How does a binder grip a surface where greasy side chains and exposed backbone lie among charges of both signs? That is the problem posed by this site on a head-tail adaptor protein, and the binder here is a nanobody. All structures and binding effects below are computed predictions, and none was measured in an experiment.

Target sequence: MNLVFLDPGKLTARLELEMRTEMPDGQGGALESWAVLRSLWAAIEPVSEAFHERASAEGVTITHRVWLTWRSDIAAGMRFRKGRRILGIRTAMDPDETRRFIVCRCEEESL

Starting nanobody: QVQLQESGGGLVQAGGSLRLSCTTSGFTSSFGATSWFRQAPGEEREFVGAIDLVSGSTDYADSVKGRFTISRDNAKNTFYLQMNSLKTEDTAVYYCARQRRDSSGRPILVWGQGTQVTVSS

This is the structural model for those sequences.
């Protein structure tokens, strides 16, 4: 078995995990916004321009891979925040199916 | 239809304790976490703590570590926030929230109506 190894000491970035939420408006409807679920330690890995071009051909621009210890509460459609930077999560997967890590392929918002 | 209902709020003296409950219904998966938030008047909603629905791991904001504890009772679909050594700055409306997927499969956070906690000096 080829295990993916990530040194926990490489998890040096503090990120806010956010997801869309709806607040009840008292009339049966809801207002959508983004809520911070929690703060997490992660490793942020920029991806090369060559990978960016391949992903762009499918309408998806991956700018970063974000590594965390495994957890079940992260999925595509969420985002990471680091200050004013927003990294939209396009995929989230366990790279070796051992439930040790999760790797998020992310697209950073231009603005 | 998914629902979350908080209960157990009230008035308590500083140094006292309260236990909040969050009863959930209509959730069809154990995706994600159940979280507690609080909001004081004029402030943004603030993360308090969470419990991961798969691993059972808990995580807390620094302001409440060592004083607040999250637990669950799967048989009752209920999550608890045990609040000890309460301070006046803990005064807020407390909300529970839980992740679900919408009809398009996208994750969305669902909130309860909230319960008021007031800590008097």
């Amino acid at each position: 078995m080829n295990l993916v190894f990530l040194d926990p000491g490489k998890l040096t970035a503090r990120l806010e995990l956010e997801m869309r939420t709806e607040m009840p408006d008292g009339q049966g409807g809801a207002l959508e916004s983004w809520a911070v679920l929690r703060s997490l330690w992660a490793a942020i890995e920029p991806v090369s321009e060559a990978f960016h071009e391949r992903a762009s051909a499918e309408g998806v621009t991956i700018t970063h891979r974000v590594w965390l210890t495994w957890r079940s509460d992260i999925a595509a459609g969420m985002r990471f925040r680091k200050g004013r930077r927003i990294l939209g999560i396009r995929t989230a997967m366990d790279p070796d199916e051992t439930r040790r890590f999760i790797v998020c392929r992310c697209e950073e918002e231009s603005l | 239809q998914v629902q979350l209902q908080e209960s157990g709020g009230g008035l308590v003296q500083a140094g006292g304790s309260l236990r909040l409950s969050c009863t959930t219904s209509g959730f069809t998966s154990s995706f994600g976490a159940t979280s507690w938030f609080r909001q004081a008047p004029g402030e943004e909603r603030e993360f308090v703590g969470a419990i991961d629905l798969v691993s059972g791991s808990t995580d807390y904001a620094d302001s409440v570590k060592g004083r607040f504890t999250i637990s669950r009772d799967n048989a009752k679909n209920t999550f608890y926030l045990q609040m000890n050594s309460l301070k006046t700055e803990d005064t807020a409306v407390y909300y529970c929230a839980r992740q679900r997927r919408d009809s398009s499969g996208r994750p969305i956070l669902v909130w309860g109506q909230g319960t008021q906690v007031t800590v008097s000096s």

Residues are numbered sequentially along each chain, not by an antibody scheme. Substitutions are always in the nanobody, and each mutant is compared with the reference, the best design so far.

Val54 in CDR2 rests against target Ser72. What does Val54Ile do?

Result: The ranking is essentially unchanged, and the starting design stays the reference. Ile54 has no lasting target contact, which suggests that the packing on Ser72 matters little.

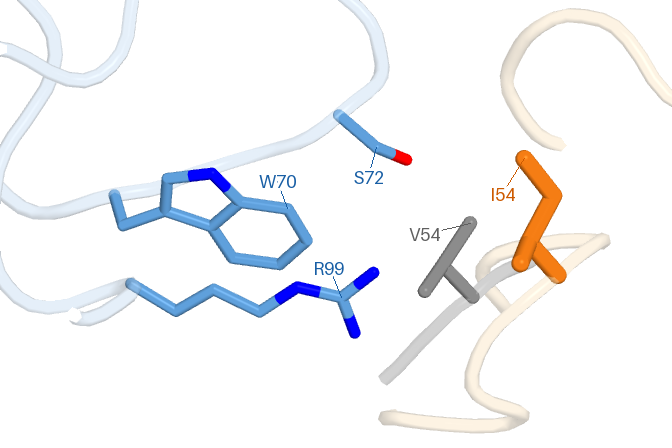
Val54Ile near target Trp70, Ser72 and Arg99, with the old side chain gray, the new one orange and target residues blue. Only one of the repeated predictions is pictured each time, with dashes for its possible hydrogen bonds; the text goes by what most predictions agree on, which may be fewer bonds.

Asp52 in CDR2 hydrogen-bonds to target Ser72 near Asp73, while Pro107 in CDR3 lies against target Met19, Ala76, Gly77 and Met78. How does Asp52Lys + Pro107Trp fare?

Result: It underperforms badly in silico, and no reliable binding position emerges. Tryptophan may be too large for the proline's niche, though lysine could also be responsible.

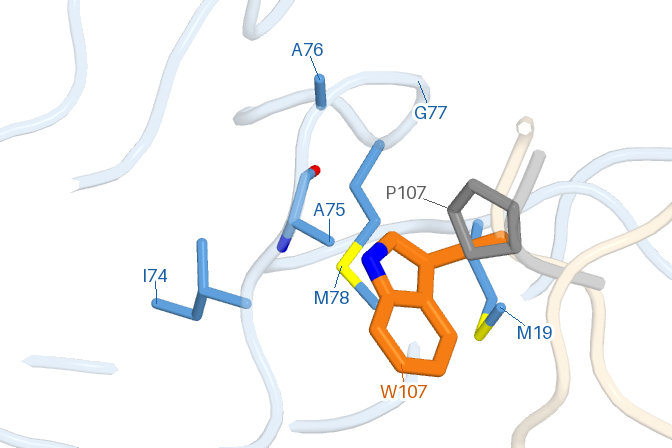
Pro107Trp laid onto the reference pose, with target Met19 and Ile74 to Met78.

In CDR3, Arg106 presses against the similarly charged target Arg20, and Ile108 touches target Thr21 and Glu22. What follows from Arg106Tyr + Ile108Leu?

Result: The modelled interface improves, and this mutant becomes the reference. Tyr106 grazes target Arg20, Ala76 and Gly77, while Leu108 keeps the isoleucine's partners and adds Arg20. Relief of charge repulsion and better packing are both plausible causes.

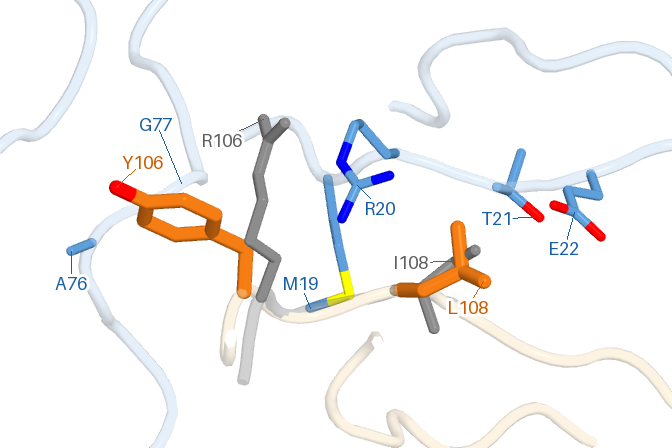
Arg106Tyr + Ile108Leu with target Met19 to Glu22, Ala76 and Gly77.

Asp59 in CDR2 forms a salt bridge with target Arg38. Leu109 in CDR3 touches target Met19 and Leu37, and its backbone hydrogen-bonds to Arg20 and Thr21. What about Asp59Trp + Leu109Gln?

Result: The pair is computed to be strongly unfavorable, leaving the nanobody's placement uncertain. Losing the charge pair or putting a polar amide on a hydrophobic patch could each be costly.

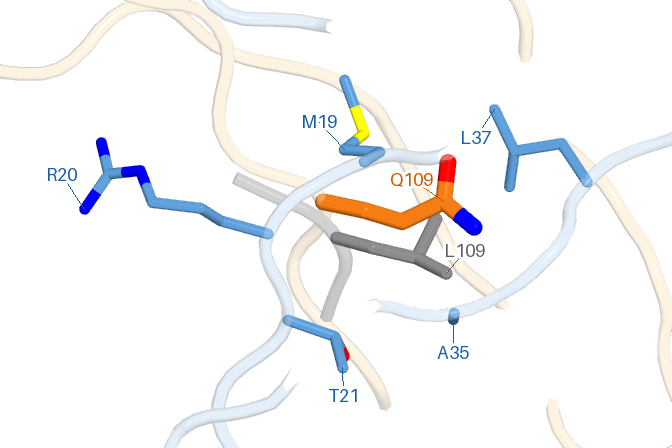
Leu109Gln with target Met19, Arg20, Thr21, Ala35 and Leu37.

Ser55 in CDR2 brushes target Trp70, and Asp102 in CDR3 pairs with target Arg20. How does Ser55His + Asp102Glu compare?

Result: It ranks worse. His55 settles against Trp70, but Glu102 holds no salt bridge, and binder Pro107 loses a backbone hydrogen bond to Arg20. These losses probably outweigh the new packing.

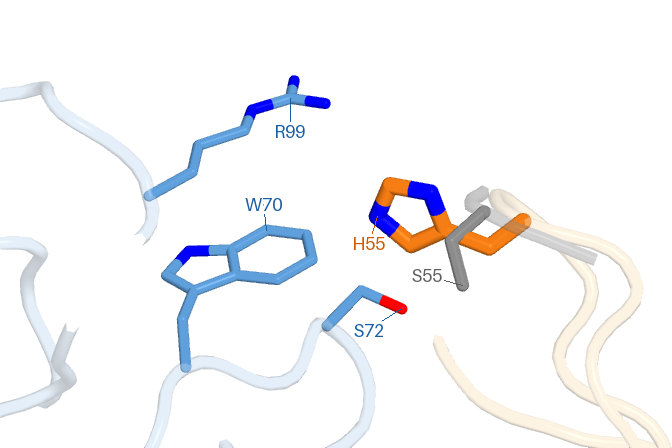
Ser55His with target Trp70, Ser72 and Arg99.

Binder Asp52 hydrogen-bonds to target Ser72, and binder Leu108 lies along target Arg20, Thr21 and Glu22. What is expected of Asp52Lys + Leu108Asp?

Result: It is predicted to diminish binding sharply, with no dependable model of the complex. Lysine might seem suited to nearby target Asp73, yet it may forfeit the Ser72 bonds, while Asp108 would bring negative charge near Glu22.

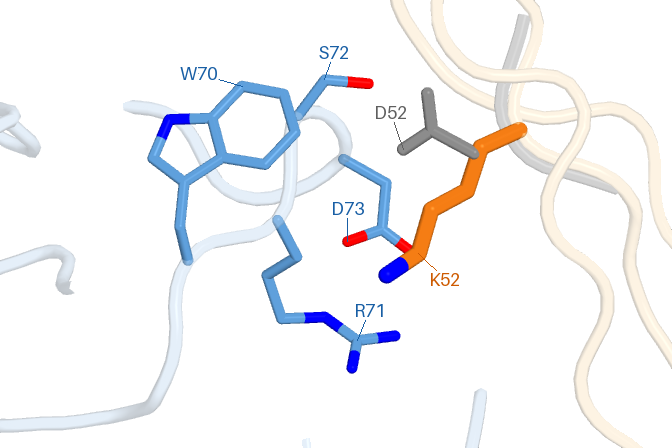
Asp52Lys laid onto the reference pose, with target Trp70 to Asp73.

With binder Asp59 bridging to target Arg38 and binder Leu108 covering target Arg20 to Glu22, what does Asp59Asn + Leu108Glu do?

Result: This mutant ranks far worse and cannot be placed with confidence. Asparagine lacks the charge for a salt bridge, and glutamate may repel Glu22, but their effects cannot be separated.

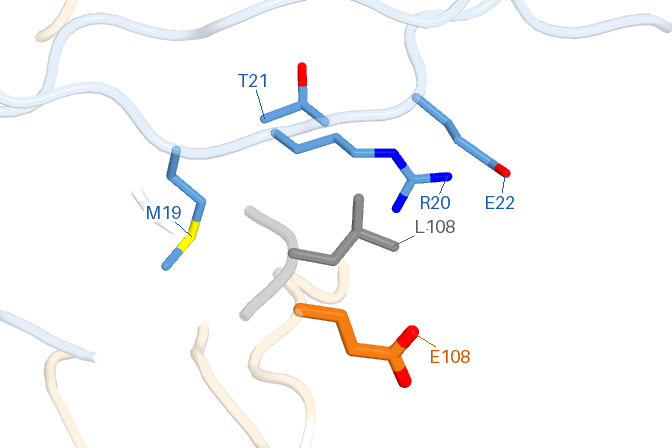
Leu108Glu with target Met19 to Glu22.

In CDR1, Ala33 just reaches target Asp73, and Ser35 has no consistent partner. How does Ala33Thr + Ser35Asn perform?

Result: It outperforms the reference in silico and replaces it. Thr33 sits against Asp73, while Asn35 has no stable contact. In the framework, Phe37 gains target Val36 and Trp111 gains target Ala35, so the two slightly larger residues may help seat this whole face.

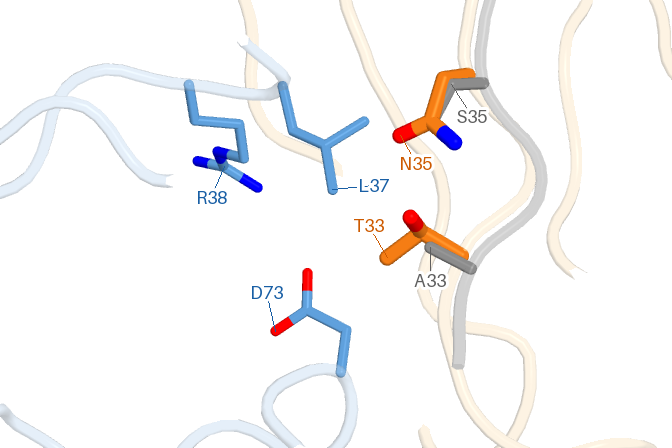
Ala33Thr + Ser35Asn with target Leu37, Arg38 and Asp73.

Binder Thr33 now meets target Asp73, and binder Val54 meets target Ser72. What comes of Thr33Ile + Val54Leu?

Result: The modelled interface deteriorates. Ile33 still touches Asp73, but Leu54 leaves Ser72 and binder Phe37 loses target Val36. Since Val54Ile gave up Ser72 harmlessly, a wholly nonpolar residue beside Asp73 is a reasonable, though unproven, suspect.

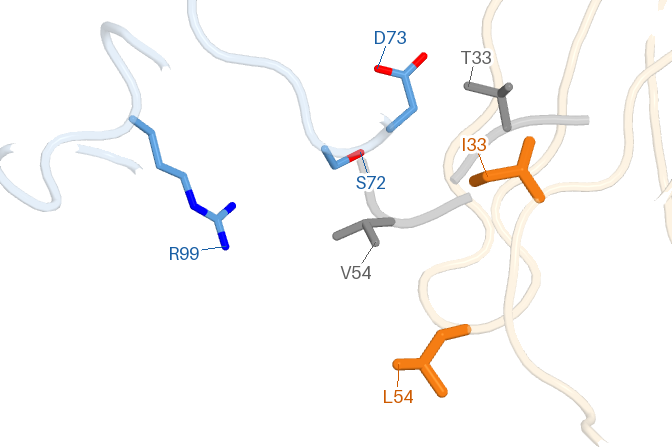
Thr33Ile + Val54Leu with target Ser72, Asp73 and Arg99.

Binder Pro107 contacts target Met19 and Met78 and makes a backbone hydrogen bond to Arg20, while its neighbor Leu108 spans target Arg20 to Glu22. Where does Pro107Ile + Leu108Glu rank?

Result: It ranks much worse, without a trustworthy bound arrangement. Every mutant with an acid at 108 has fared this way, although always with a second substitution. Here, removing the proline ring may also loosen CDR3.

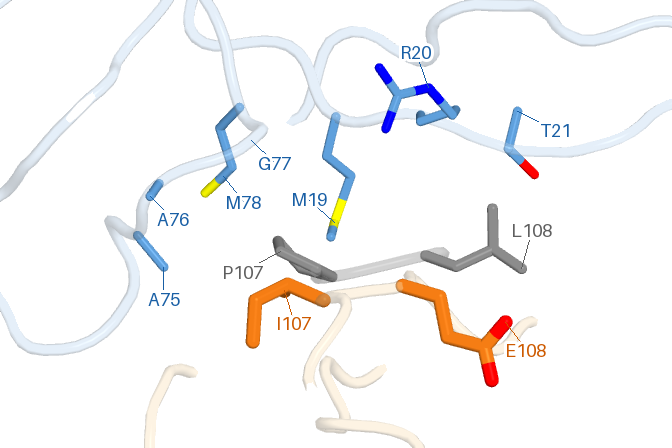
Pro107Ile + Leu108Glu with target Met19 to Thr21 and Ala75 to Met78.

Binder Asp52 shares a hydrogen bond with target Ser72. What happens with its amide counterpart, Asp52Asn?

Result: The substitution is computed to be unfavorable. The bond survives, and binder Phe31 even gains target Asp73 and Ala75, so the contacts do not explain the outcome.

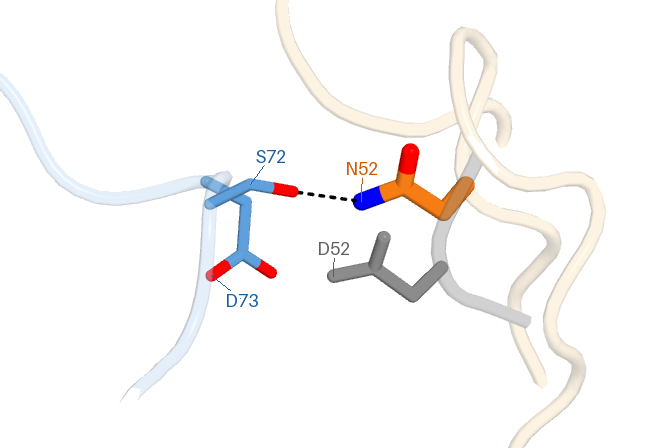
Asp52Asn with target Ser72 and Asp73.

Binder Asp59 leans on target Arg38 and forms a salt bridge with it. What difference does Asp59Glu make?

Result: It is predicted to boost binding and is carried forward in the new reference. Glu59 bridges to both Arg38 and Arg71 of the target, probably thanks to the reach of one extra methylene. Binder Asn35 also gains a hydrogen bond to Arg38, though some contacts lapse, including the bridge from binder Asp102 to target Arg20.

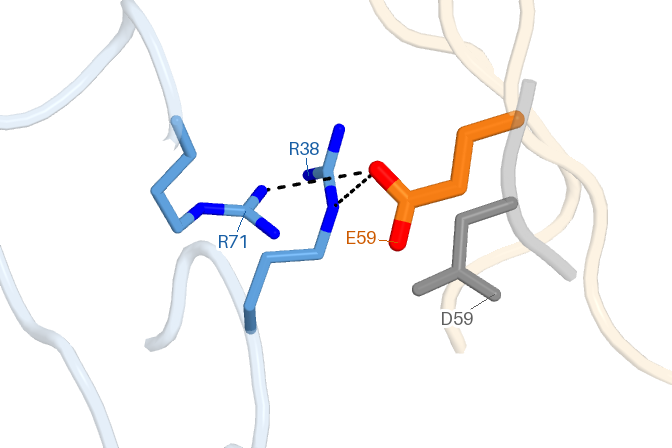
Asp59Glu with target Arg38 and Arg71.

In CDR3, Arg100 forms a salt bridge with target Glu22, and Arg101 skims target Ala75. What is the effect of Arg100Thr + Arg101Asn?

Result: The mutant underperforms in silico. Neither new residue engages the target steadily, and hydrogen bonds vanish between binder Gln99 and target Asp73 and between binder Leu109 and target Glu22. The salt bridge may have helped hold the loop in place.

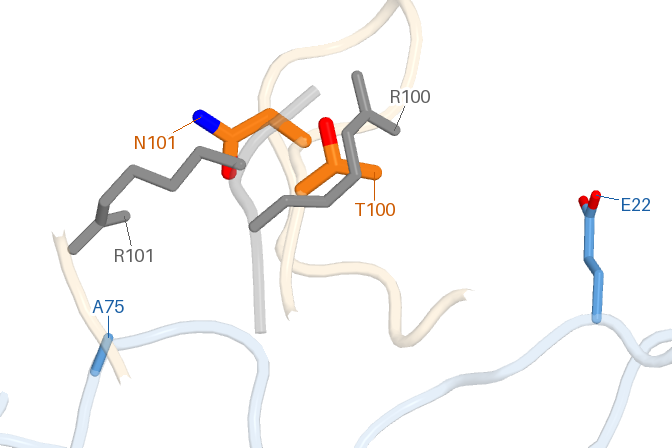
Arg100Thr + Arg101Asn with target Glu22 and Ala75.

Gly32 in CDR1 makes only glancing contact with target Ser72 and Asp73. How does Gly32Lys fare?

Result: It ranks worse. Lys32 merely brushes Ser72 and forms no salt bridge, while binder Phe31, Thr33 and Gln99 all lose Asp73. A long side chain here seems to displace its neighbors.

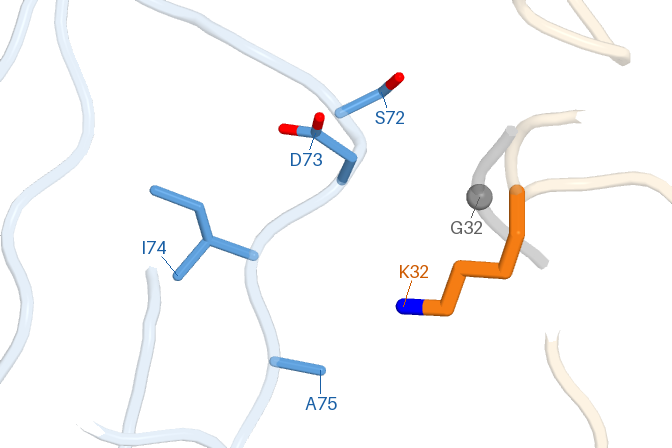
Gly32Lys with target Ser72 to Ala75.

Binder Glu59 pairs with target Arg38 and Arg71. Binder Leu109 rests on target Met19 and Leu37 and bonds backbone to backbone with Arg20 and Glu22. What does Glu59Tyr + Leu109Phe bring?

Result: It is predicted to diminish binding greatly, and no convincing complex is found. Tyrosine cannot supply the salt bridges, and phenylalanine may be too bulky to let the backbones pair.

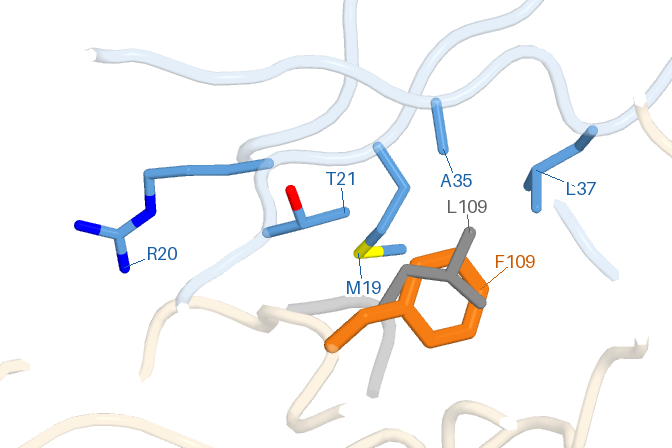
Leu109Phe with target Met19, Arg20, Thr21, Ala35 and Leu37.

Binder Pro107 nestles against target Ala75 through Met78. How does Pro107Ser compare?

Result: The modelled interface deteriorates severely. Ser107 touches target Met19 and Met78 and adds a backbone hydrogen bond with Ala76, but binder Phe31 loses target Asp73 and Ala75, and binder Tyr106 loses target Arg20. Proline's rigid, nonpolar ring likely provides a fit that new hydrogen bonds cannot replace.

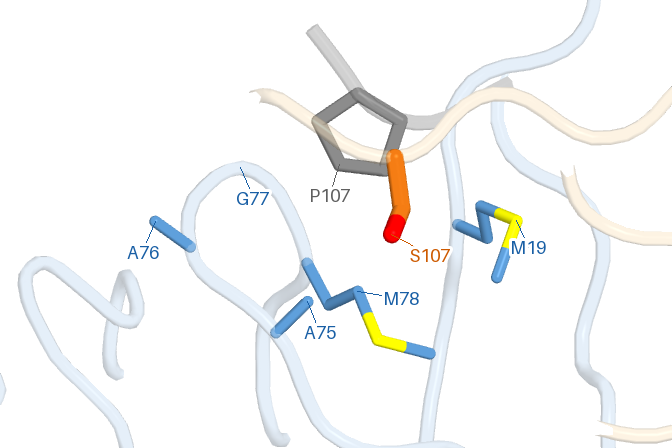
Pro107Ser with target Met19 and Ala75 to Met78.

Ala50 in CDR2 lightly touches target Arg38. What does Ala50Ile do?

Result: It is computed to be highly unfavorable. Ile50 packs against Arg38, but binder Asn35 loses its hydrogen bond to that arginine, and binder Phe31 parts from target Asp73 and Ala75. The added bulk probably crowds a charged group that needs polar partners.

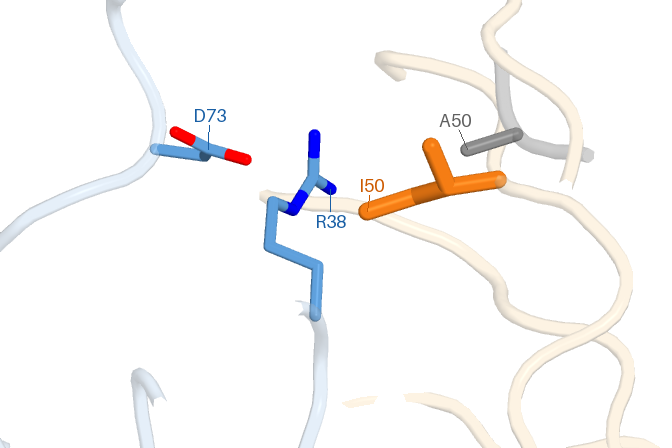
Ala50Ile with target Arg38 and Asp73.

Phe31 in CDR1 covers target Asp73 and Ala75, and binder Pro107 adjoins target Ala75 to Met78. What follows from Phe31Lys + Pro107Met?

Result: The pair underperforms by a wide margin in silico. Lys31 only grazes target Ser72, Met107 contacts target Met19 and Ala75, and binder Leu109 loses its backbone bond to target Glu22. Trading either ring for a flexible chain could spoil the fit.

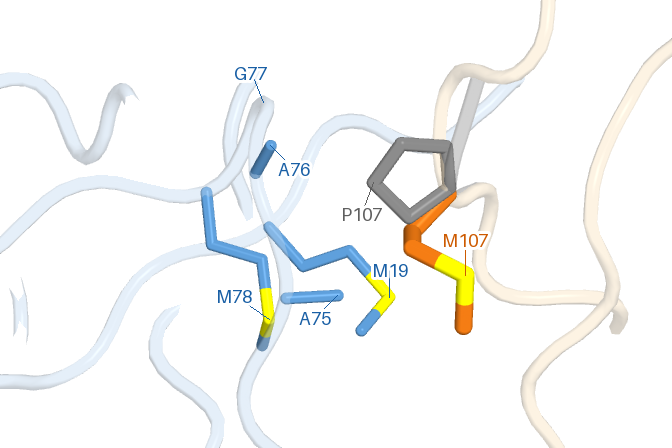
Pro107Met with target Met19 and Ala75 to Met78.

The best design overall carries Ala33Thr + Ser35Asn + Asp59Glu + Arg106Tyr + Ile108Leu. It ranks far better than the start, and its interface is predicted with confidence.

Final nanobody: QVQLQESGGGLVQAGGSLRLSCTTSGFTSSFGTTNWFRQAPGEEREFVGAIDLVSGSTEYADSVKGRFTISRDNAKNTFYLQMNSLKTEDTAVYYCARQRRDSSGYPLLVWGQGTQVTVSS

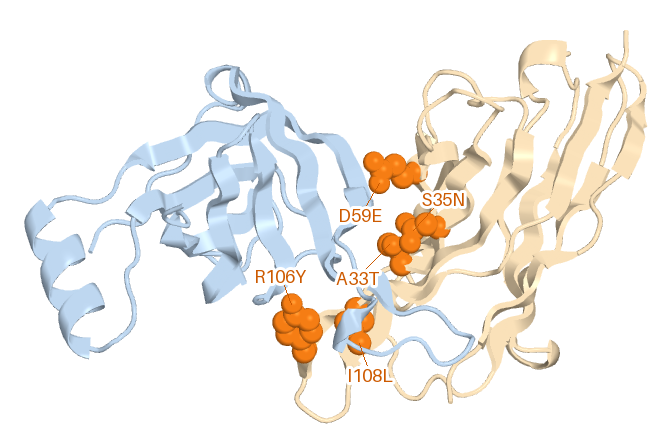
The final complex, with the target pale blue, the nanobody pale orange and side chains that differ from the start as orange spheres.

The predictions favor a binder whose CDR3 runs along the target strand from Met19 to Glu22. Binder Leu109 pairs with that backbone while covering target Met19 and Leu37, with Leu108 and an uncharged Tyr106 alongside and Arg100 answering target Glu22. Proline is preferred at 107, against target Ala75 to Met78. The binder's aromatic Phe31, Phe37, Phe47 and Trp111 supply the surrounding packing.

On the polar side, the models favor a long acid at binder position 59 to reach target Arg38 and Arg71, aspartate at 52 for target Ser72, and the modest polar pair Thr33 and Asn35 facing target Asp73 and Arg38. They argue for keeping binder Gly32 and Ala50 small and leaving Pro107 intact. On the less direct evidence of paired substitutions, they also disfavor acids at 108, lysine at 52, uncharged residues at 59, and polar or bulkier replacements for Leu109.